# Nanobody variants against a Phycisphaerae flavin reductase like domain-containing protein

The starting design is a 120-residue nanobody (VHH) modelled against a flavin reductase like domain-containing protein from Phycisphaerae. It lies across several strands of the target and the loops and short helices beside them.

Target sequence, possibly a single domain of the protein: MSQSEDQVVQSALGLFPSGLYLMTAAFDDQRGGMLVHSVQCCGTDPALLCIAARKGHQIDPLIRDSRSFALGVLGSGDRLIERRFRGKDAAPSNHAAVGDDDPFDAIETTSLVTGSPMIPRCKIWFDCEVMRRVDLEAELELFVGLVVGVLHDGQRVKIDPITDSLG

Starting nanobody sequence: QVQLQESGGGLVQPGGSLRLSCAASGFTFSDFRMYWVRQAPEKGLEWVSTINPSGSSKYYKDSVKGRFTVSRDNAKNTLYLQMNSLKPEDAAQYYCAALGFDGDKLELYRGQGTQVTVSS

Predicted complex (target, then binder):
Amino acid sequence: MSQSEDQVVQSALGLFPSGLYLMTAAFDDQRGGMLVHSVQCCGTDPALLCIAARKGHQIDPLIRDSRSFALGVLGSGDRLIERRFRGKDAAPSNHAAVGDDDPFDAIETTSLVTGSPMIPRCKIWFDCEVMRRVDLEAELELFVGLVVGVLHDGQRVKIDPITDSLG
Amino acid sequence: QVQLQESGGGLVQPGGSLRLSCAASGFTFSDFRMYWVRQAPEKGLEWVSTINPSGSSKYYKDSVKGRFTVSRDNAKNTLYLQMNSLKPEDAAQYYCAALGFDGDKLELYRGQGTQVTVSS
Repeated sequence: MSQSEDQVVQSALGLFPSGLYLMTAAFDDQRGGMLVHSVQCCGTDPALLCIAARKGHQIDPLIRDSRSFALGVLGSGDRLIERRFRGKDAAPSNHAAVGDDDPFDAIETTSLVTGSPMIPRCKIWFDCEVMRRVDLEAELELFVGLVVGVLHDGQRVKIDPITDSLG
Repeated sequence: QVQLQESGGGLVQPGGSLRLSCAASGFTFSDFRMYWVRQAPEKGLEWVSTINPSGSSKYYKDSVKGRFTVSRDNAKNTLYLQMNSLKPEDAAQYYCAALGFDGDKLELYRGQGTQVTVSS
């Protein structure tokens, strides 16, 4: 593929709509968070999210060991939170250890079901258990998360039953 | 071939105890989120308890909290429900169910159930 053709492909890929989200996890007294941009609701009963995330971030072992994560939706009022988690020229494998540089320091946090940290200043959080993790053999991997709780404007909802799906 | 086989039901007096088991085969049990649901005659299905794949997170309907304990043994592919302090309202057909990816497809499996009867 020529350089010109590669530029066309990359420009076209950049046109997909994206958002700004904070993916968090905690395990064994360590916690971390990573900014992600591609999240899709992929089911409503059960409630499922699909997340595309960069491999090699310090959050990876926390998600692996806890088998869970939380996902916060960042709005225009959350720029300070975004800056706390933004890495310069980020190569996930080269970031400082999460435990040594705690981006949650001095930030109020809470949890709901999984223990994954949530920042209540962000108004919308999804608490998830990992149902599937797909390695794409590339820079990204996919997570499918089962939503087991929601924090929305201070409302704390735990999601347990699936009896309608059983019929 | 997927199977969920419940056992351990029976007749007990109020205040008694039963331990239900659900033997799983035909899928990777340790990858599945497991549920106990129940159905009394002429009523809909009622959720009772949930346990995540590793067994680290357990959830209960409010009316059974403190009386029922869900657990799993992933080495034996078996799900359990310890039911203590049984009440007449707990009488039902109890089913185990499994939610997870079986290959590329999200699947929801259910067993045939085991009957719990509580004599008043």

Residues are numbered sequentially along each chain, not by an antibody scheme. In the binder's CDR1, R33 forms a salt bridge with target E129 and rests on target L146, while Y35 meets target I162. In CDR2, Y59 hydrogen-bonds to the same glutamate and S54 lies against target R67. In CDR3, F101 covers target M131, R132 and V144, and both D104 and the G103 backbone engage target R132. Binder framework residues V37, L45, W47 and R110 line the target's C-terminal segment between D160 and L166.

All structures and effects on binding described here come from computational modelling, not from measurement. Each variant is compared with the parent sequence, meaning the best design up to that point, and all mutations are in the binder.

## 1. T50F

The T50F mutation is predicted to impair binding and is not retained. In the parent sequence, this CDR2 threonine only grazes target D160. With phenylalanine, the binder cannot be placed reliably, which suggests too little room for an aromatic ring.

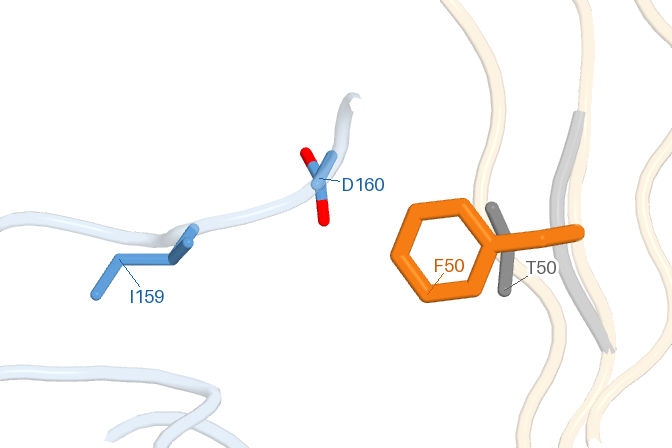
T50F laid onto the parent pose near target I159 and D160, with the old side chain in gray, the new one in orange and target residues in blue. Each close-up shows one of several predicted models, with close polar atoms joined by dashes; the text goes by what most predictions agree on, which may be fewer bonds.

## 2. R33N

Predicted binding is impaired by R33N, so the parent sequence stands. The CDR1 arginine pairs with target E129 and lies against target L146, whereas the variant has no dependable binding geometry. Asparagine is short and neutral, and probably lacks both the reach and the charge to engage the glutamate.

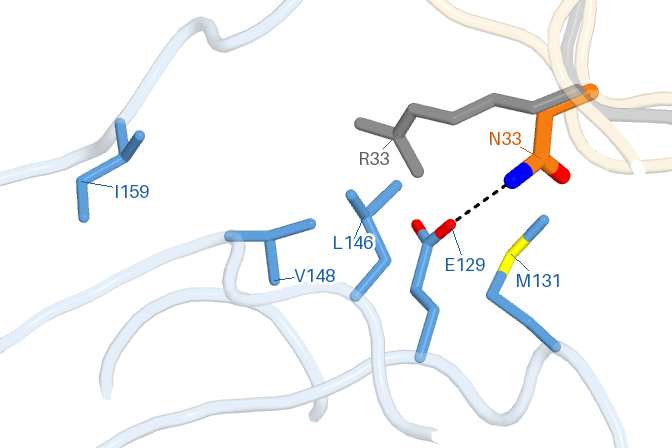
R33N beside target E129, M131 and L146.

## 3. K58I

K58I is predicted to leave binding essentially unchanged and is not carried forward. Neither lysine nor isoleucine makes a persistent target contact at this CDR2 position, so exchanging a charge for a hydrophobic group appears to matter little to the interface.

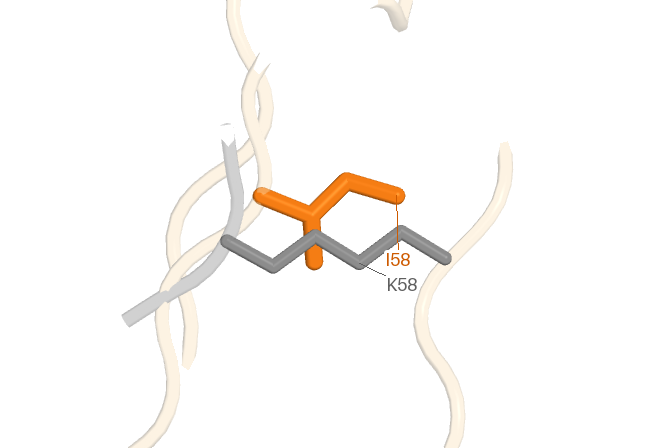
K58I, with no target residue near enough to be drawn.

## 4. D104R

The charge reversal D104R is predicted to impair binding, and aspartate stays. In the parent sequence, this CDR3 residue forms a salt bridge with target R132. The variant's placement is uncertain, but an arginine here would likely turn that attraction into repulsion.

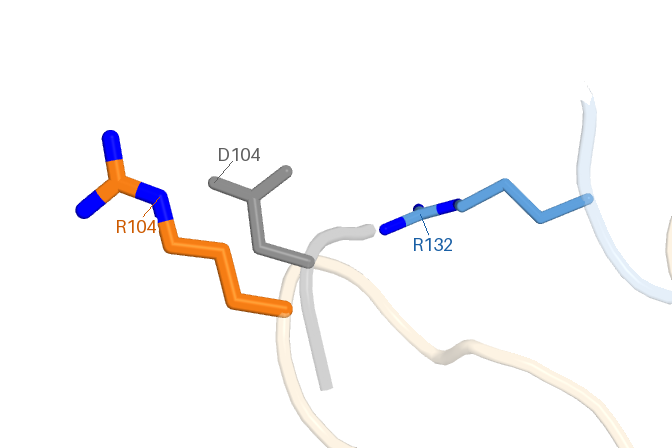
D104R beside target R132.

## 5. S57L

S57L is predicted to improve binding, and this variant becomes the parent sequence. The CDR2 serine makes only marginal contact with target E129, while leucine settles against it. Although glutamate ends in a charge, its methylene groups offer a nonpolar surface, which the larger side chain plausibly covers.

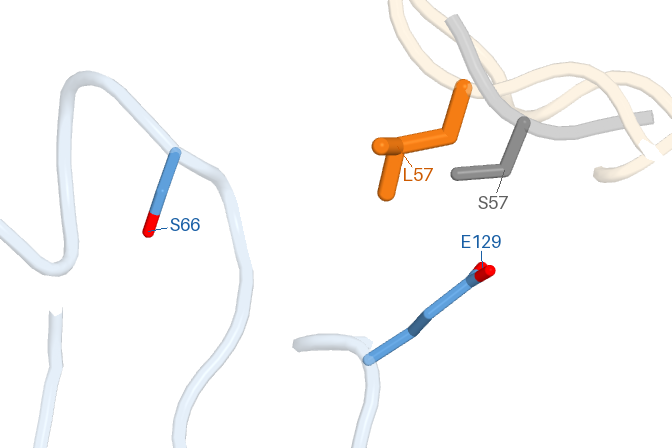
S57L near target S66 and E129.

## 6. S54N and A97L

Together, S54N and A97L are predicted to improve binding, and both join L57 in the parent sequence. In CDR2, S54 hydrogen-bonds to target R67 and lies against it. Asparagine stays against that arginine but bonds to the backbone of target D65 instead. At the base of CDR3, A97 contacts target L166, whereas leucine only brushes target I162.

Elsewhere, binder P53 gains contact with target R67 and binder L57 with target T114, while binder L108 loses target S165 and L166. A closer fit of CDR2 may account for the gain, but no variant separates the two mutations, so neither can be credited alone.

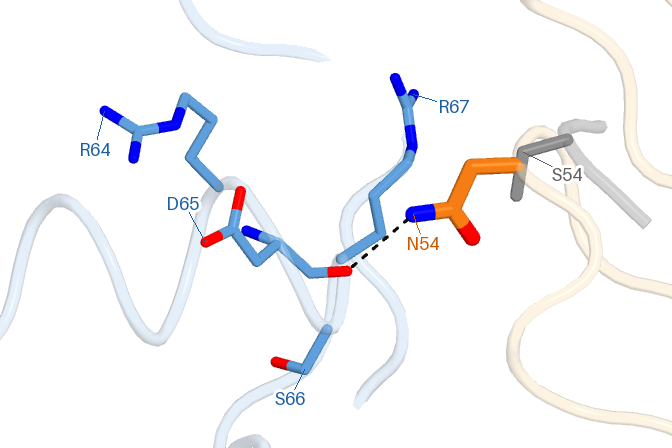
S54N beside target R64, D65, S66 and R67.

## 7. N54D

With N54D, binding is predicted to be impaired, and the parent sequence keeps asparagine. Aspartate still lies against target R67 but loses the hydrogen bond to the target D65 backbone. The two side chains are nearly the same shape, so the likely cause is chemical: an amide can donate a hydrogen bond to a backbone carbonyl, and a carboxylate cannot.

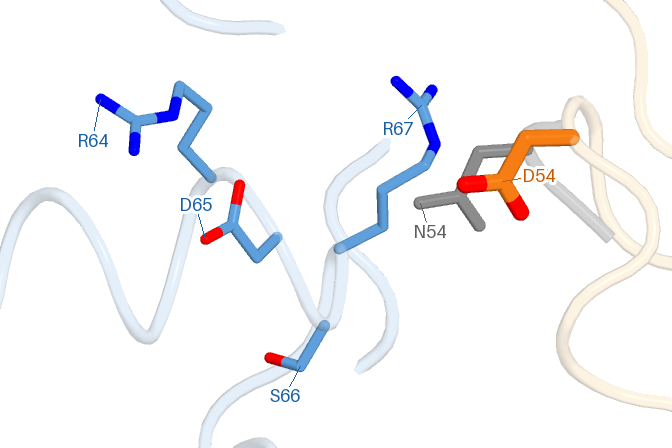
N54D beside target residues R64 to R67.

## 8. N54E

N54E is predicted to impair binding and is set aside. Glutamate keeps the contact with target R67 and adds a salt bridge to it, but gives up the bond to the target D65 backbone. The ion pair apparently does not compensate, perhaps because a flexible, charged side chain is costly to immobilize and strip of water.

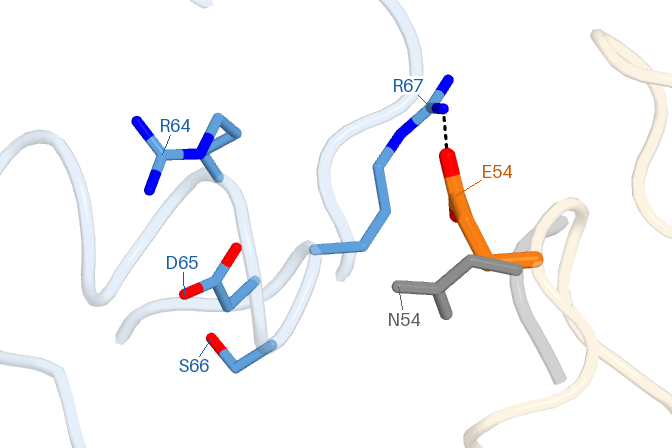
N54E with target R64, D65, S66 and R67.

## 9. N52Q

Lengthening a CDR2 amide through N52Q is predicted to impair binding, so asparagine remains. Binder N52 lightly touches target S66, R67 and E129. Glutamine forms hydrogen bonds to the backbone of target S66 and R67, yet binder N54 loses its contact with target R67, and binder L57 its contact with target E129. The new bonds seem to come at the expense of the surrounding loop's fit.

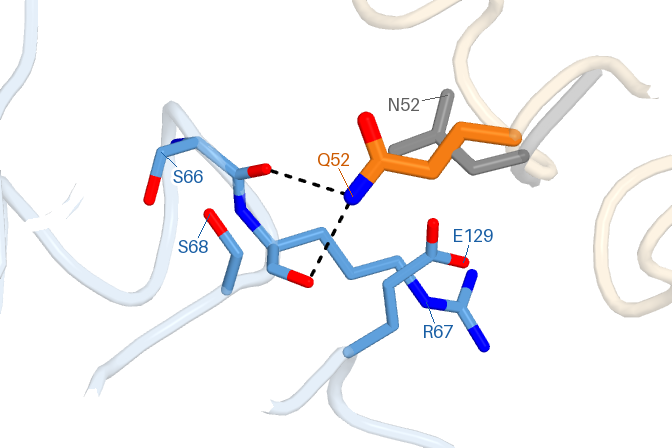
N52Q among target S66, R67, S68 and E129.

## 10. N52L

N52L is predicted to impair binding severely, leaving the parent sequence unchanged. Asparagine's light contacts with target S66, R67 and E129 give way to a complex with no well-defined arrangement. Since glutamine is also disfavored, the site probably needs a compact residue, and leucine may fare worse because it also brings a nonpolar group into polar surroundings.

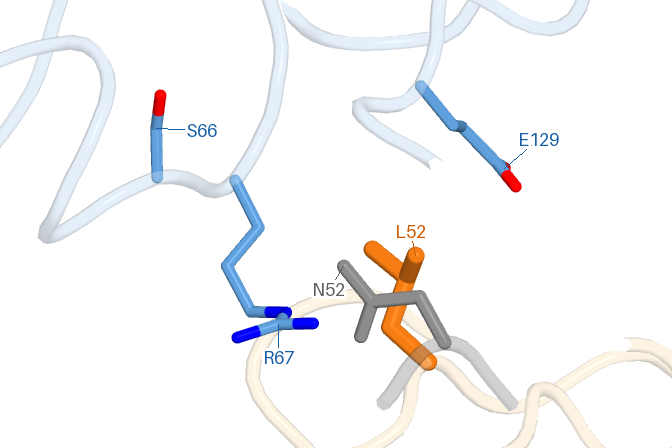
N52L near target S66, R67 and E129.

## 11. Y35A and L57N

Combining Y35A with L57N is predicted to impair binding greatly, and neither is kept. In CDR1, alanine still contacts target I162, as tyrosine does. In CDR2, leucine's close fit against target T114 and E129 is replaced by glancing contacts with target S66 and E129.

Binder R33 and L99 now also meet target I162, and R33 no longer nestles against target E129. The interface may be rearranging around the missing ring while losing nonpolar contact in CDR2, but the share of each mutation is unresolved.

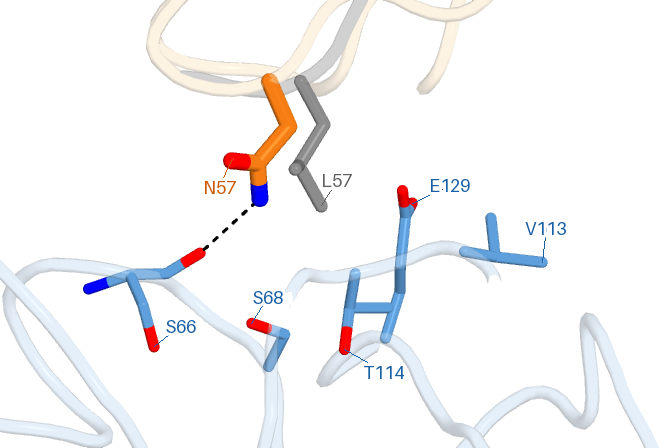
L57N near target S66, T114 and E129.

## 12. P53L

P53L is predicted to improve binding greatly and is added to the parent sequence. The CDR2 proline contacts target R67, while leucine spans both R67 and target M131. In addition, binder R33 gains contact with M131, binder Y35 hydrogen-bonds to target D160, and binder S56 closes against target S66.

Leucine is well suited to a methionine side chain and the aliphatic stem of an arginine. Removing proline's backbone constraint may also help the neighboring residues settle.

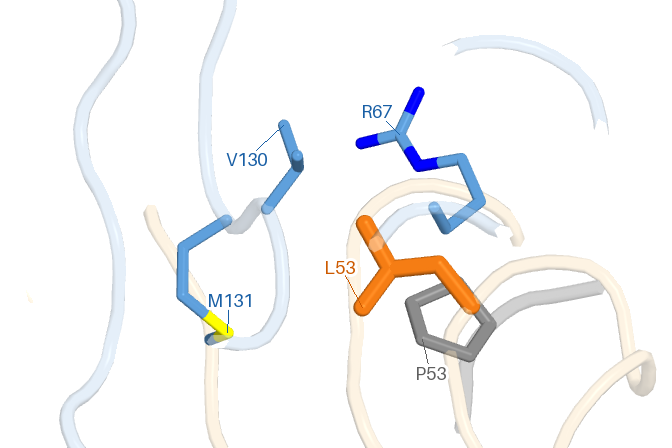
P53L beside target R67, V130 and M131.

## 13. R33S

A large impairment of binding is predicted for R33S, so arginine is retained. In the current parent sequence, binder R33 lies against target E129, M131 and L146 and forms salt bridges with target E129 and D160. The serine variant yields no trustworthy docked structure. As with asparagine, a short neutral residue seems unable to replace a side chain that supplies both nonpolar contact and positive charge.

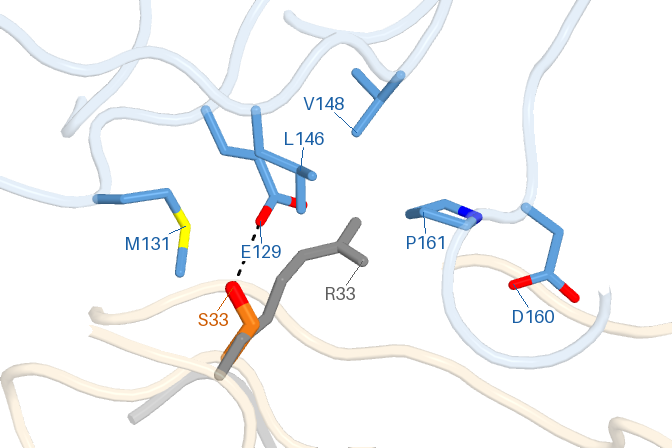
R33S among target E129, M131, L146 and D160.

## 14. N54W

N54W is predicted to impair binding sharply and is discarded. Tryptophan maintains contact with target R67, but the hydrogen bond to the target D65 backbone disappears, and binder S56 no longer sits snugly on target S66. Aspartate and glutamate lose the same bond, so the larger penalty here may reflect the bulky indole disturbing the adjacent part of the loop.

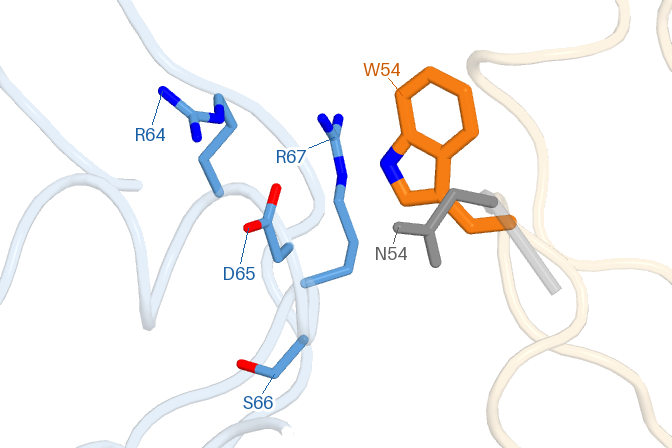
N54W beside target residues R64 to R67.

## 15. L57F

Modelled binding is impaired by L57F, and leucine stays in the parent sequence. Phenylalanine preserves the contacts with target T114 and E129 and also reaches target S68, but binder S56 loses its close fit against target S66. With serine also ranking below leucine, this position appears to prefer a medium-sized hydrophobic residue that reaches the target without displacing its neighbor.

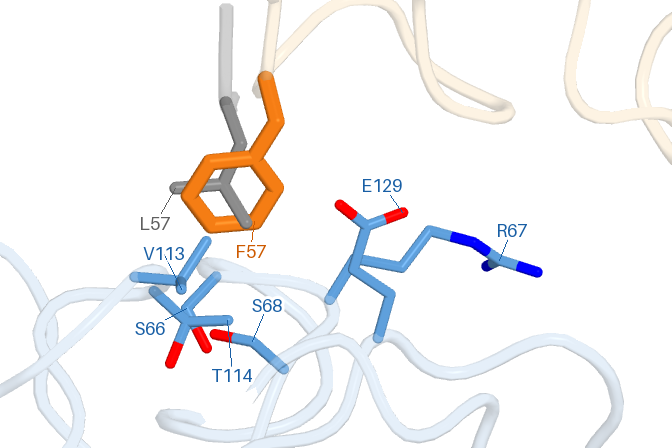
L57F near target S66, S68, T114 and E129.

## 16. R33H and F101E

The pair R33H and F101E is predicted to impair binding severely, and neither is carried forward. In the parent sequence, binder R33 links target E129 and D160, and binder F101 covers target M131, R132 and V144. The variant cannot be positioned with confidence. Histidine is shorter than arginine and mostly uncharged, and glutamate would put a charge on a partly nonpolar patch. Either could contribute, and position 101 is not varied on its own.

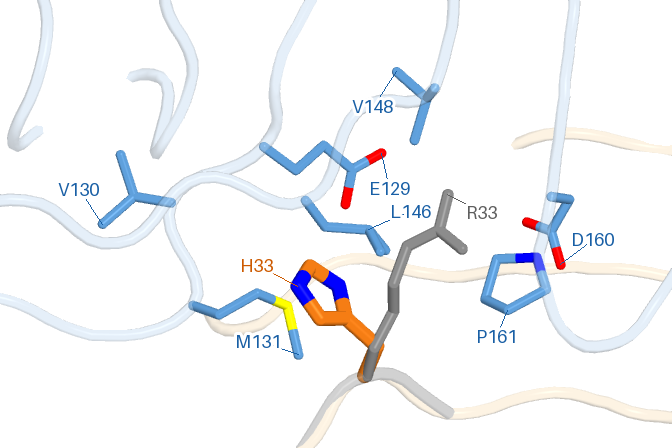
R33H laid onto the parent pose, near target E129, M131, L146 and D160.

## 17. S56D

S56D is predicted to impair binding, so serine is kept. This CDR2 serine rests against target S66 and hydrogen-bonds to its backbone, whereas aspartate only skims target F27 and D65. Binder Y35 also loses its hydrogen bond and close contact with target D160. A larger, negative side chain near target D65 may shift the loop, with effects that extend to CDR1.

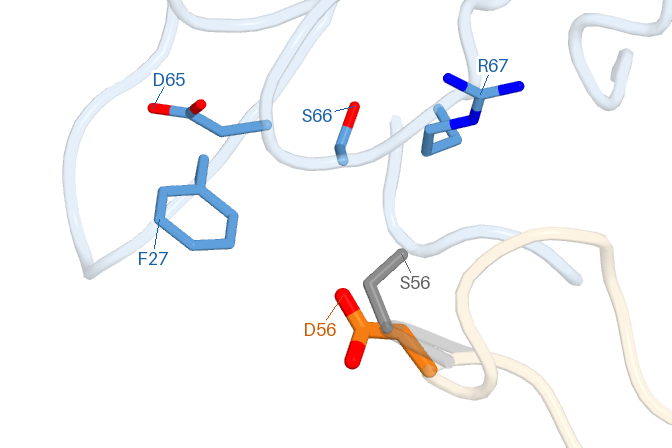
S56D near target F27, D65, S66 and R67.

## The final design and what the target favors

The highest-ranked design is variant 12, which carries P53L, S54N, S57L and A97L. It is predicted to bind far better than the starting design, and its interface is modelled with confidence.

Final nanobody sequence: QVQLQESGGGLVQPGGSLRLSCAASGFTFSDFRMYWVRQAPEKGLEWVSTINLNGSLKYYKDSVKGRFTVSRDNAKNTLYLQMNSLKPEDAAQYYCLALGFDGDKLELYRGQGTQVTVSS

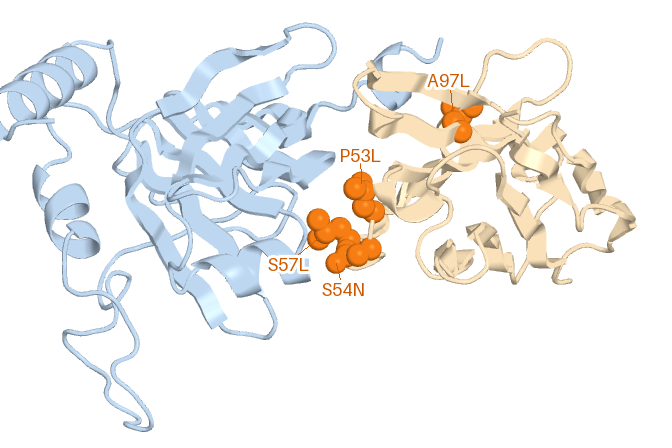
The whole final complex, with the target in pale blue, the binder in pale orange and side chains that differ from the start as orange spheres.

The predictions favor complementary charges at two binder positions: arginine at 33, reaching target E129 and D160, and aspartate at 104, facing target R132. Around these, binder Y35 and Y59 hydrogen-bond to target D160 and E129 respectively, and binder F101 covers the patch around target M131 and V144. Binder V37, L45, W47 and L108 give the target's C-terminal segment a hydrophobic surface to lie on. These supporting roles are inferred from the modelled contacts, without single mutations to confirm them.

In CDR2, the predictions favor leucine at 53, against target R67 and M131, and leucine at 57, against target T114 and E129. Compact, neutral polar residues are preferred alongside them: asparagine at 52, with asparagine at 54 and serine at 56 bonding to the backbone of target D65 and S66. Binder position 58 appears tolerant, and the separate value of leucine at 97 is unknown.

The predictions disfavor shortening binder R33, reversing the charge at 104, placing acidic residues at 54 or 56, enlarging 52, and introducing aromatic bulk at 50, 54 or 57. On this surface, they favor added contacts that leave the existing backbone hydrogen bonds and the fit of neighboring residues intact.